# A nanobody against the Cas5 protein of a Verrucomicrobiota bacterium

The nanobody covers a helical, arginine-rich stretch of the CRISPR-associated protein Cas5, along with neighboring loops that present a tryptophan and a phenylalanine. None of these binders has been made or assayed, so every structure and outcome is a prediction.

Target sequence: MTMTSYPLQLEISGPIALWARPDTMPNPVSYVAPTFSAVKGIFEAILRWKSVNVRPTRCEICAPVQFHRYAFNYGGPLRKGGQIKDRTSLQIFAQALINVCYRLHAEVDWNRGPNGEPAESPDGQCAPHAYLDAFQRRLERGRWFYTPCLGWKEFVPDYVGPFREGTAPCATENHVIPAFLEMVFDQRQNGRRGNETYLRGVRVNNGILEYKHGEQDHA

Starting nanobody: QVQLQESGGGLVQPGGSLTLSCAASGYSFKYYAMGWFRQAPGKENEGVAAISNDGSETTYADSVKGRFTISRDNAKDTVYLRMNSLKPEDTAIYYCASDELPEARLGDYEYWGQGTQVTVSS

Computed backbone of the complex, before any changes:
């Protein structure tokens, strides 16, 4: 049989989100939309199998982009153990998004090992298809491996589930993201790791962002 | 719909053996982890044995290790619990469980059967 597409979809919303731009720390400013890695993390919070790879393809911004400045007690890596040192309890100021809603899209493929082979041997049955069925059941029941978050762990969504009737991308949301954090493409077999790379001039058109660097269908 | 049906429970003498079966239907059984749980009257539900989706990994509660064996037949969509050297303490309702997470675990299962009674008389 020819290879088929295995699309995943979910809707997520909440009162506050922070898709922290790395170049704005320690006082982060949110991107207008989640990064590729953040969307992948949201899907994988619902269900993660070693045999499949979830690749985000598209984000629909379904509520107006609104920023608000907050003061947070951001503890960083030293918060563990009761905050013995005062430096870890310092306030930070963040430009977060409020009242967010996204329709998220991804594709499911076989996960590949270091040599490009499937992580599990194909047996003539389709792990991506079974994953899709399992994912949809978990999504509909509100059952997840851990709670999806809207950037920081503290930013818990008020809805995670199938696309709700009446939710639509905001056609008035048009943005250019000058430097959008790209997923690290350095593989462990290549030896060297890049800390981060950026895609330039990424566009949100009529509330829609396409994740291009995760695109695999050029072949 | 995920459906799990246990069978094979009954009354057995101490030191005896019993094999429980659980028939699964309505889903792609071979990608899911399976487990056996039990609940004695007045006690909390406890994990007994678990097996990964492909059968490569098993785990057991300390109280049954060496006496119980979990296995699965993915061609028949069935999981088994072979129980040897049964003790009065093993008296409980035994439940089959399944979950989309494929690892063998003694907790956090989403789908459950109706249960089958095992009684070890003393």

Residues are numbered sequentially along each chain, not by an antibody scheme. The binder meets the target through its CDR1 and CDR3 loops, and the starting design is the first running best.

## 1. Positions 110 and 111

Changing the binder's glutamate 110 to glutamine and tyrosine 111 to arginine scores below the running best. In CDR3, Glu110 forms salt bridges with target Arg141 and Arg143, and Tyr111 rests against Arg141. The variant has no reliable pose. Removing a negative charge and adding a positive one beside these arginines is a plausible cause.

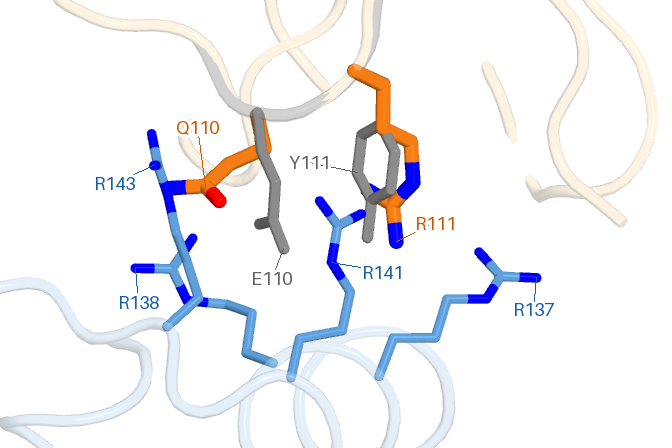
Glutamate 110 to glutamine and tyrosine 111 to arginine, overlaid on the earlier pose near target Arg141 and Arg143, with old side chains gray, new ones orange and target residues blue. The close-ups each come from a single predicted structure, whose polar contacts are dashed; the description keeps to bonds found in a majority of the models.

## 2. Positions 28 and 32

Serine 28 to lysine with tyrosine 32 to lysine, both in CDR1, is computed to be unfavorable. Binder Ser28 only grazes target Ala130, while Tyr32 hydrogen-bonds to target Arg137. The variant cannot be placed with confidence, perhaps because the lysines bring positive charge toward that arginine.

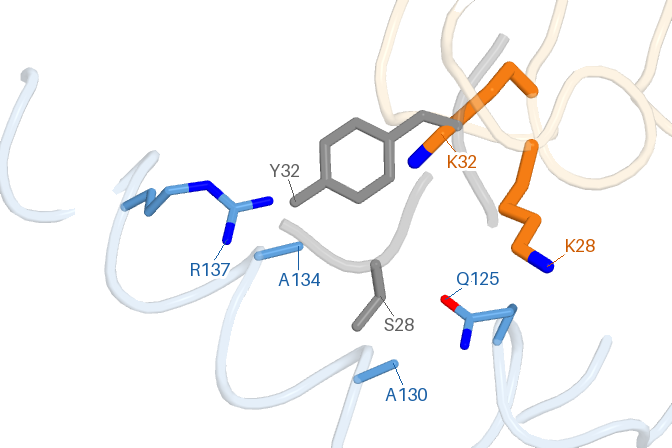
Serine 28 to lysine and tyrosine 32 to lysine, with target Gln125, Ala130, Ala134 and Arg137.

## 3. Positions 31 and 32

With tyrosine 31 to arginine and tyrosine 32 to arginine, the binder scores below the running best. Its Tyr31 normally lies against target Trp49, Ala127 and Ala130, a nonpolar patch suited to an aromatic ring. No dependable pose emerges. Lost packing and repulsion from target Arg137 could both contribute.

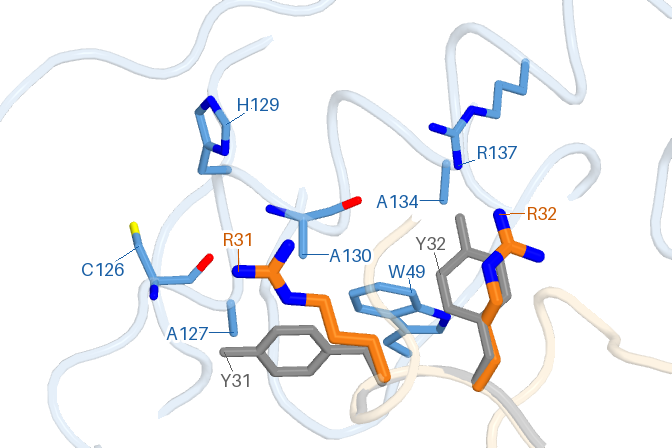
Tyrosine 31 to arginine and tyrosine 32 to arginine, overlaid on the earlier pose near target Trp49, Ala127, Ala130 and Arg137.

## 4. Positions 102 and 110

Proline 102 to alanine together with glutamate 110 to aspartate is computed to be unfavorable, and the pose becomes uncertain. Alanine lacks the ring that binder Pro102 sets against target Trp49. Aspartate keeps the charge of Glu110 but has less reach toward target Arg141 and Arg143. Either replacement could be responsible.

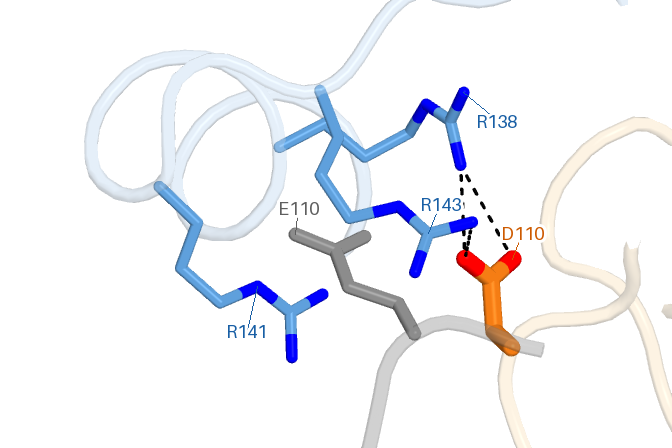
Glutamate 110 to aspartate, with target Arg138, Arg141 and Arg143.

## 5. Position 30

Lysine 30 to arginine scores above the running best and is carried forward. In CDR1, Lys30 brushes target Gln125, whereas Arg30 lightly touches Glu120 and Pro122 as well. Its broad, positive guanidinium group may suit this acidic target loop, though such faint contacts offer only a tentative explanation.

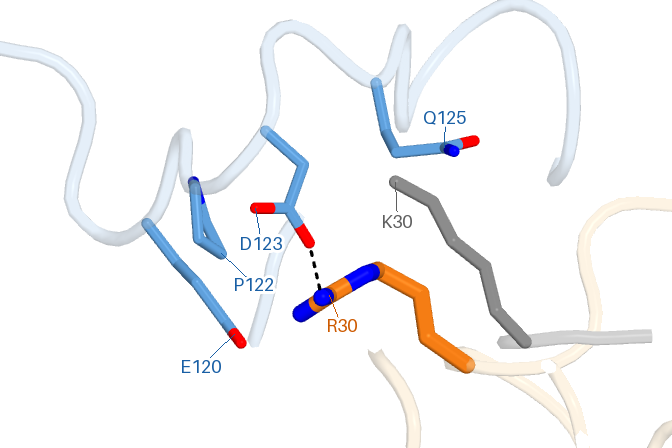
Lysine 30 to arginine, with target Glu120, Pro122, Asp123 and Gln125.

## 6. Positions 101 and 110

Leucine 101 to aspartate and glutamate 110 to tyrosine are together computed to be favorable, and both enter the running best. Binder Leu101 lies against target Arg138 and Phe145, and Asp101 instead forms a salt bridge with Arg138. Tyr110 trades the glutamate's salt bridges for packing against target Arg141 and Arg143, as aromatic rings often do with arginine.

Elsewhere, binder Glu100 gains a salt bridge with Arg141, while Asp108 loses one with Arg143. Target Arg137 now hydrogen-bonds to the backbone of binder Gly26 in place of Tyr32, which settles against target Ala134. Neither replacement can be credited alone.

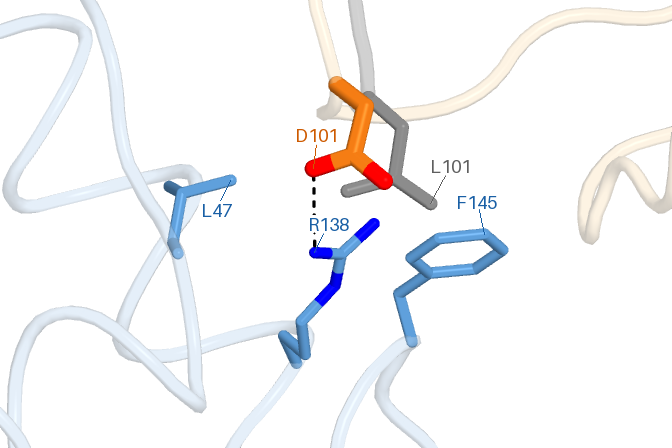
Leucine 101 to aspartate, with target Leu47, Arg138 and Phe145.

## 7. Position 110

On its own, tyrosine 110 to glutamine scores far below the running best. The ring that packs against target Arg141 and Arg143 is gone, and no reliable pose remains. A flexible, neutral amide appears to be a poor substitute here.

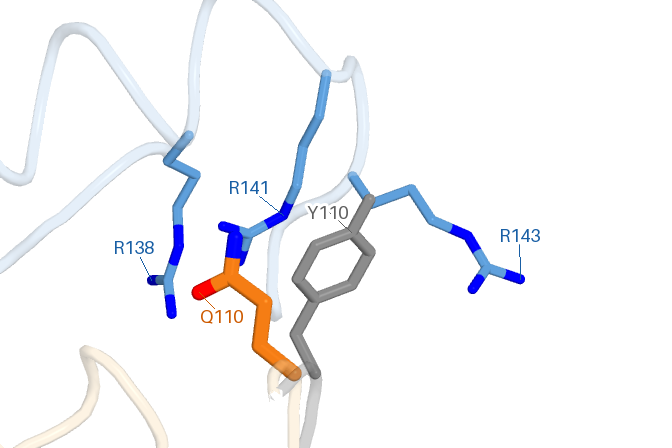
Tyrosine 110 to glutamine, overlaid on the earlier pose near target Arg138, Arg141 and Arg143.

## 8. Positions 28 and 110

The pairing of serine 28 to aspartate with tyrosine 110 to valine is computed to be strongly unfavorable. Aspartate puts a charge where the binder skims target Ala130, and branched valine may fit poorly against target Arg141 and Arg143. The variant's placement is uncertain, and the two effects cannot be separated.

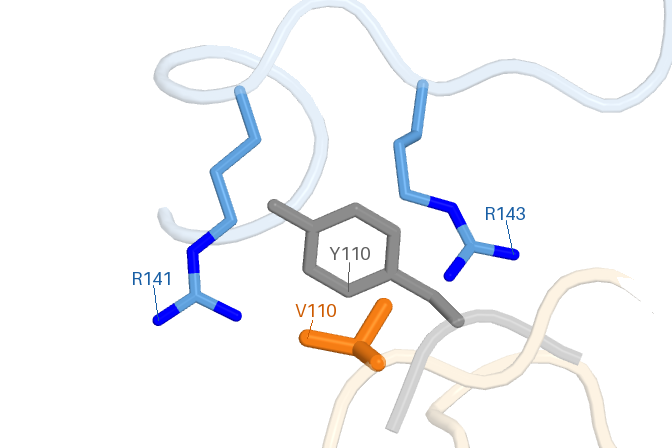
Tyrosine 110 to valine, with target Arg141 and Arg143.

## 9. Positions 57 and 110

Glutamate 57 to aspartate with tyrosine 110 to alanine scores above the running best, so both are kept. Position 57, in CDR2, makes no lasting target contact with either side chain. Binder Ala110 still packs against target Arg143 and adds a backbone hydrogen bond to Arg141, suggesting that a small side chain lets the main chain approach.

Binder Tyr111 regains contact with Arg141, Asp108 recovers its salt bridge with Arg143, and Asp101 meets target Phe145. The salt bridges from Glu100 to Arg141 and from Asp101 to Arg138 are lost. The contact changes point toward alanine, but this step does not isolate it.

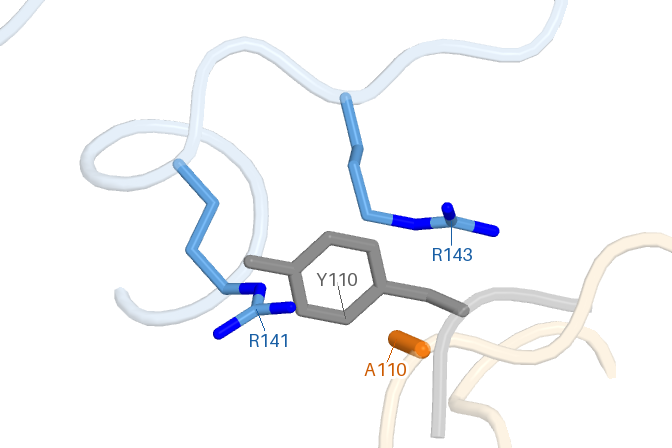
Tyrosine 110 to alanine, with target Arg141 and Arg143.

## 10. Position 110

Alanine 110 to glutamate, which restores the starting residue, is computed to be strongly unfavorable. This is despite renewed salt bridges with target Arg141 and Arg143 and new packing of binder Tyr32 against target Trp49. The backbone hydrogen bond to Arg141 disappears, but the contacts do not readily explain so large a drop. A complementary charge does not guarantee better predicted binding.

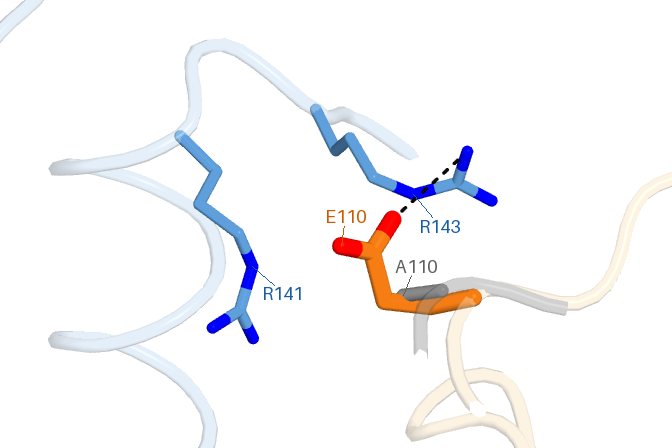
Alanine 110 to glutamate, with target Arg141 and Arg143.

## 11. Positions 102 and 111

A variant carrying proline 102 to phenylalanine and tyrosine 111 to phenylalanine scores far below the running best and has no trustworthy pose. The first replacement puts a bulky side chain where proline meets target Trp49. The second keeps the ring that lies against target Arg141 but removes its hydroxyl. Losing proline is the more drastic chemical change, though either could matter.

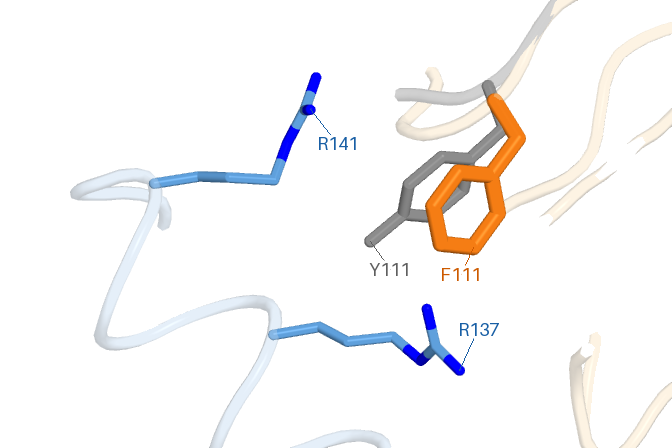
Tyrosine 111 to phenylalanine, overlaid on the earlier pose near target Arg137 and Arg141.

## 12. Positions 102 and 108

Combining proline 102 to glycine with aspartate 108 to phenylalanine is computed to be strongly unfavorable. Glycine offers target Trp49 no side chain and probably loosens CDR3, while phenylalanine cannot make the salt bridge that Asp108 forms with target Arg143. The model finds no convincing placement.

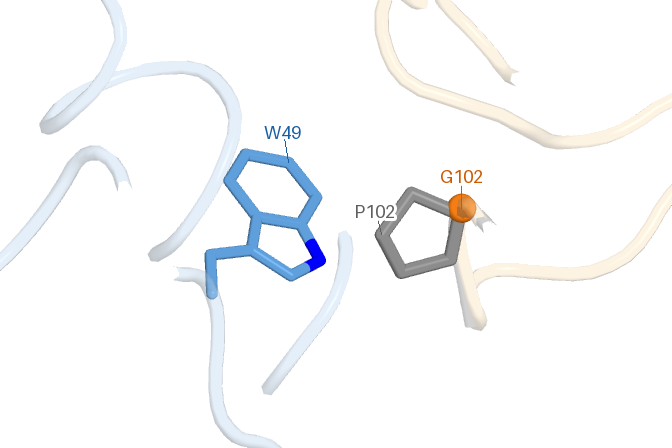
Proline 102 to glycine, overlaid on the earlier pose near target Trp49.

## 13. Position 99

The single replacement of aspartate 99 to glycine scores far below the running best. Binder Asp99, in CDR3, forms salt bridges with target Arg138 and Arg143, and without it the pose is unresolved. Its carboxylate probably anchors the loop, although glycine's flexibility may add to the loss.

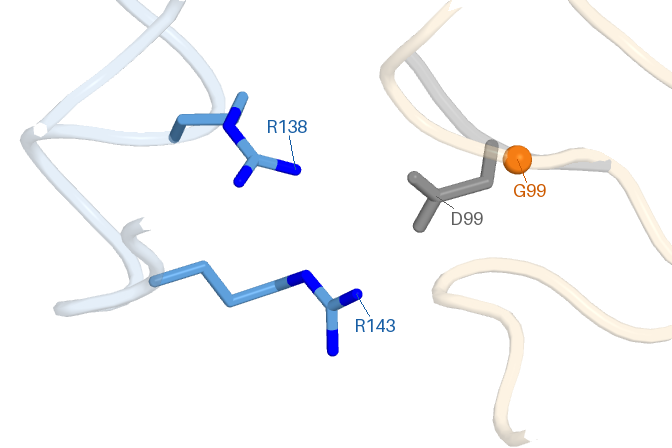
Aspartate 99 to glycine, overlaid on the earlier pose near target Arg138 and Arg143.

## 14. Position 30

Arginine 30 to proline is computed to be unfavorable. In the running best, binder Arg30 now forms a salt bridge with target Asp123 and packs against Gln125. Proline gives up both and meets only target Pro122, which supports the inference that this site prefers a long, positive side chain.

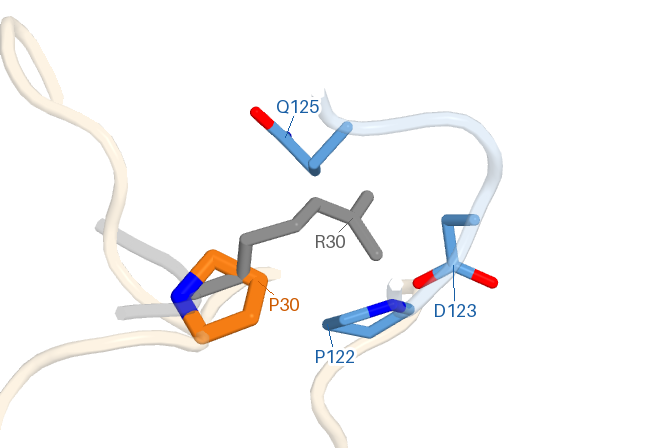
Arginine 30 to proline, with target Pro122, Asp123 and Gln125.

## 15. Positions 27 and 102

With tyrosine 27 to proline and proline 102 to methionine, the design scores far below the running best and lacks a credible pose. Binder Tyr27 has only marginal contact with target Arg137, but a proline there could distort CDR1. Methionine is nonpolar, yet cannot offer target Trp49 the rigid ring of Pro102. Either change may account for the drop.

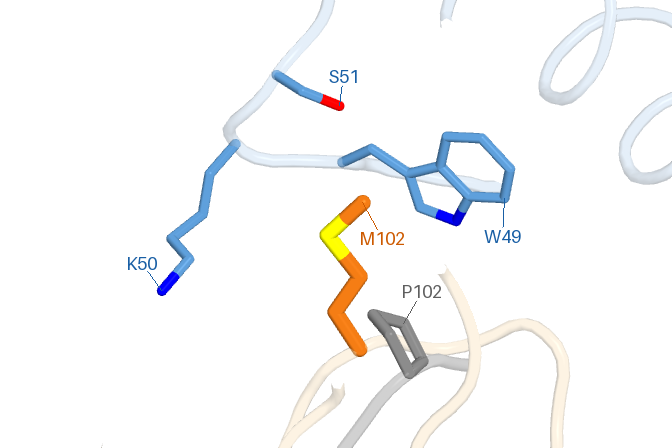
Proline 102 to methionine, with target Trp49, Lys50 and Ser51.

## 16. Positions 108 and 110

Aspartate 108 to threonine with alanine 110 to serine is computed to be unfavorable. Binder Thr108 packs against target Arg143 but loses the aspartate's salt bridge and backbone hydrogen bond. Ser110 hydrogen-bonds to target Arg141 but no longer packs against Arg143. Binder Asp99 also loses its salt bridge with Arg143. Weaker engagement of that arginine probably outweighs the relief of its close, like-charge approach to binder Arg105.

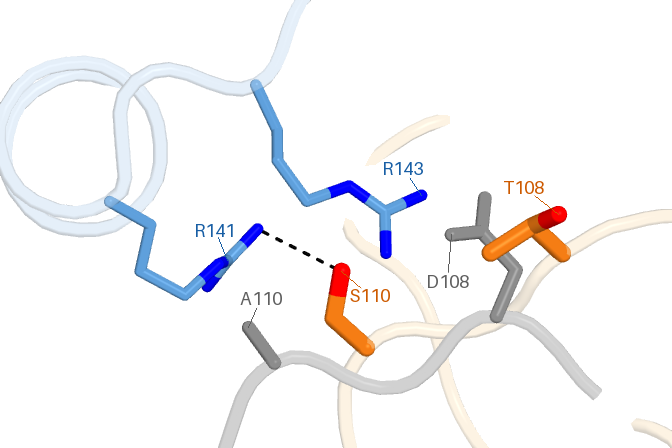
Aspartate 108 to threonine and alanine 110 to serine, with target Arg141 and Arg143.

## The resulting design

The best design overall comes from step 9 and differs from the start by Arg30, Asp57, Asp101 and Ala110. It scores far above the starting nanobody, and its interface is predicted with moderate confidence.

Final nanobody: QVQLQESGGGLVQPGGSLTLSCAASGYSFRYYAMGWFRQAPGKENEGVAAISNDGSDTTYADSVKGRFTISRDNAKDTVYLRMNSLKPEDTAIYYCASDEDPEARLGDYAYWGQGTQVTVSS

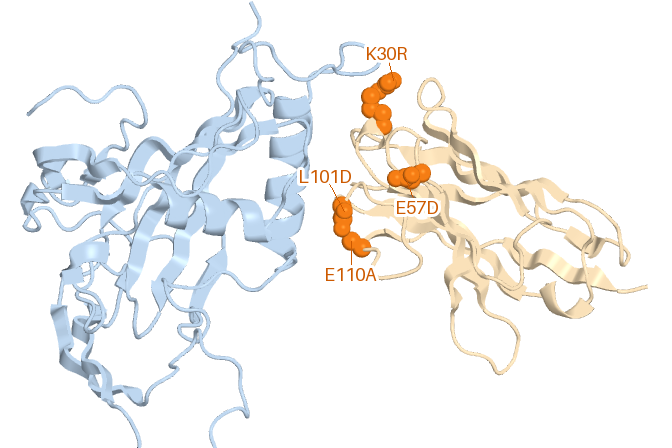
The final complex, with the target pale blue, the binder pale orange and side chains that differ from the start as orange spheres.

## What the predictions favor for this target

The predictions favor acidic CDR3 side chains facing target Arg138 and Arg143, supplied by binder Asp99, Glu100 and Asp108. The evidence is most direct for Asp99. At binder position 110 they favor alanine, which allows a backbone hydrogen bond to target Arg141, with Tyr111 packing alongside. Tyrosine also serves at 110, whereas glutamine and glutamate each score far below the residue they replace when tested alone.

Around target Trp49, the preference is for rings, namely binder Tyr31 and Pro102. Every variant lacking Pro102 scores below the running best, although each also carries another replacement. Arginine is favored at binder position 30, where it can reach target Asp123.

The changes to avoid are added positive charge facing the target's arginines, removal of the anchoring aspartates and loss of the rings beside Trp49.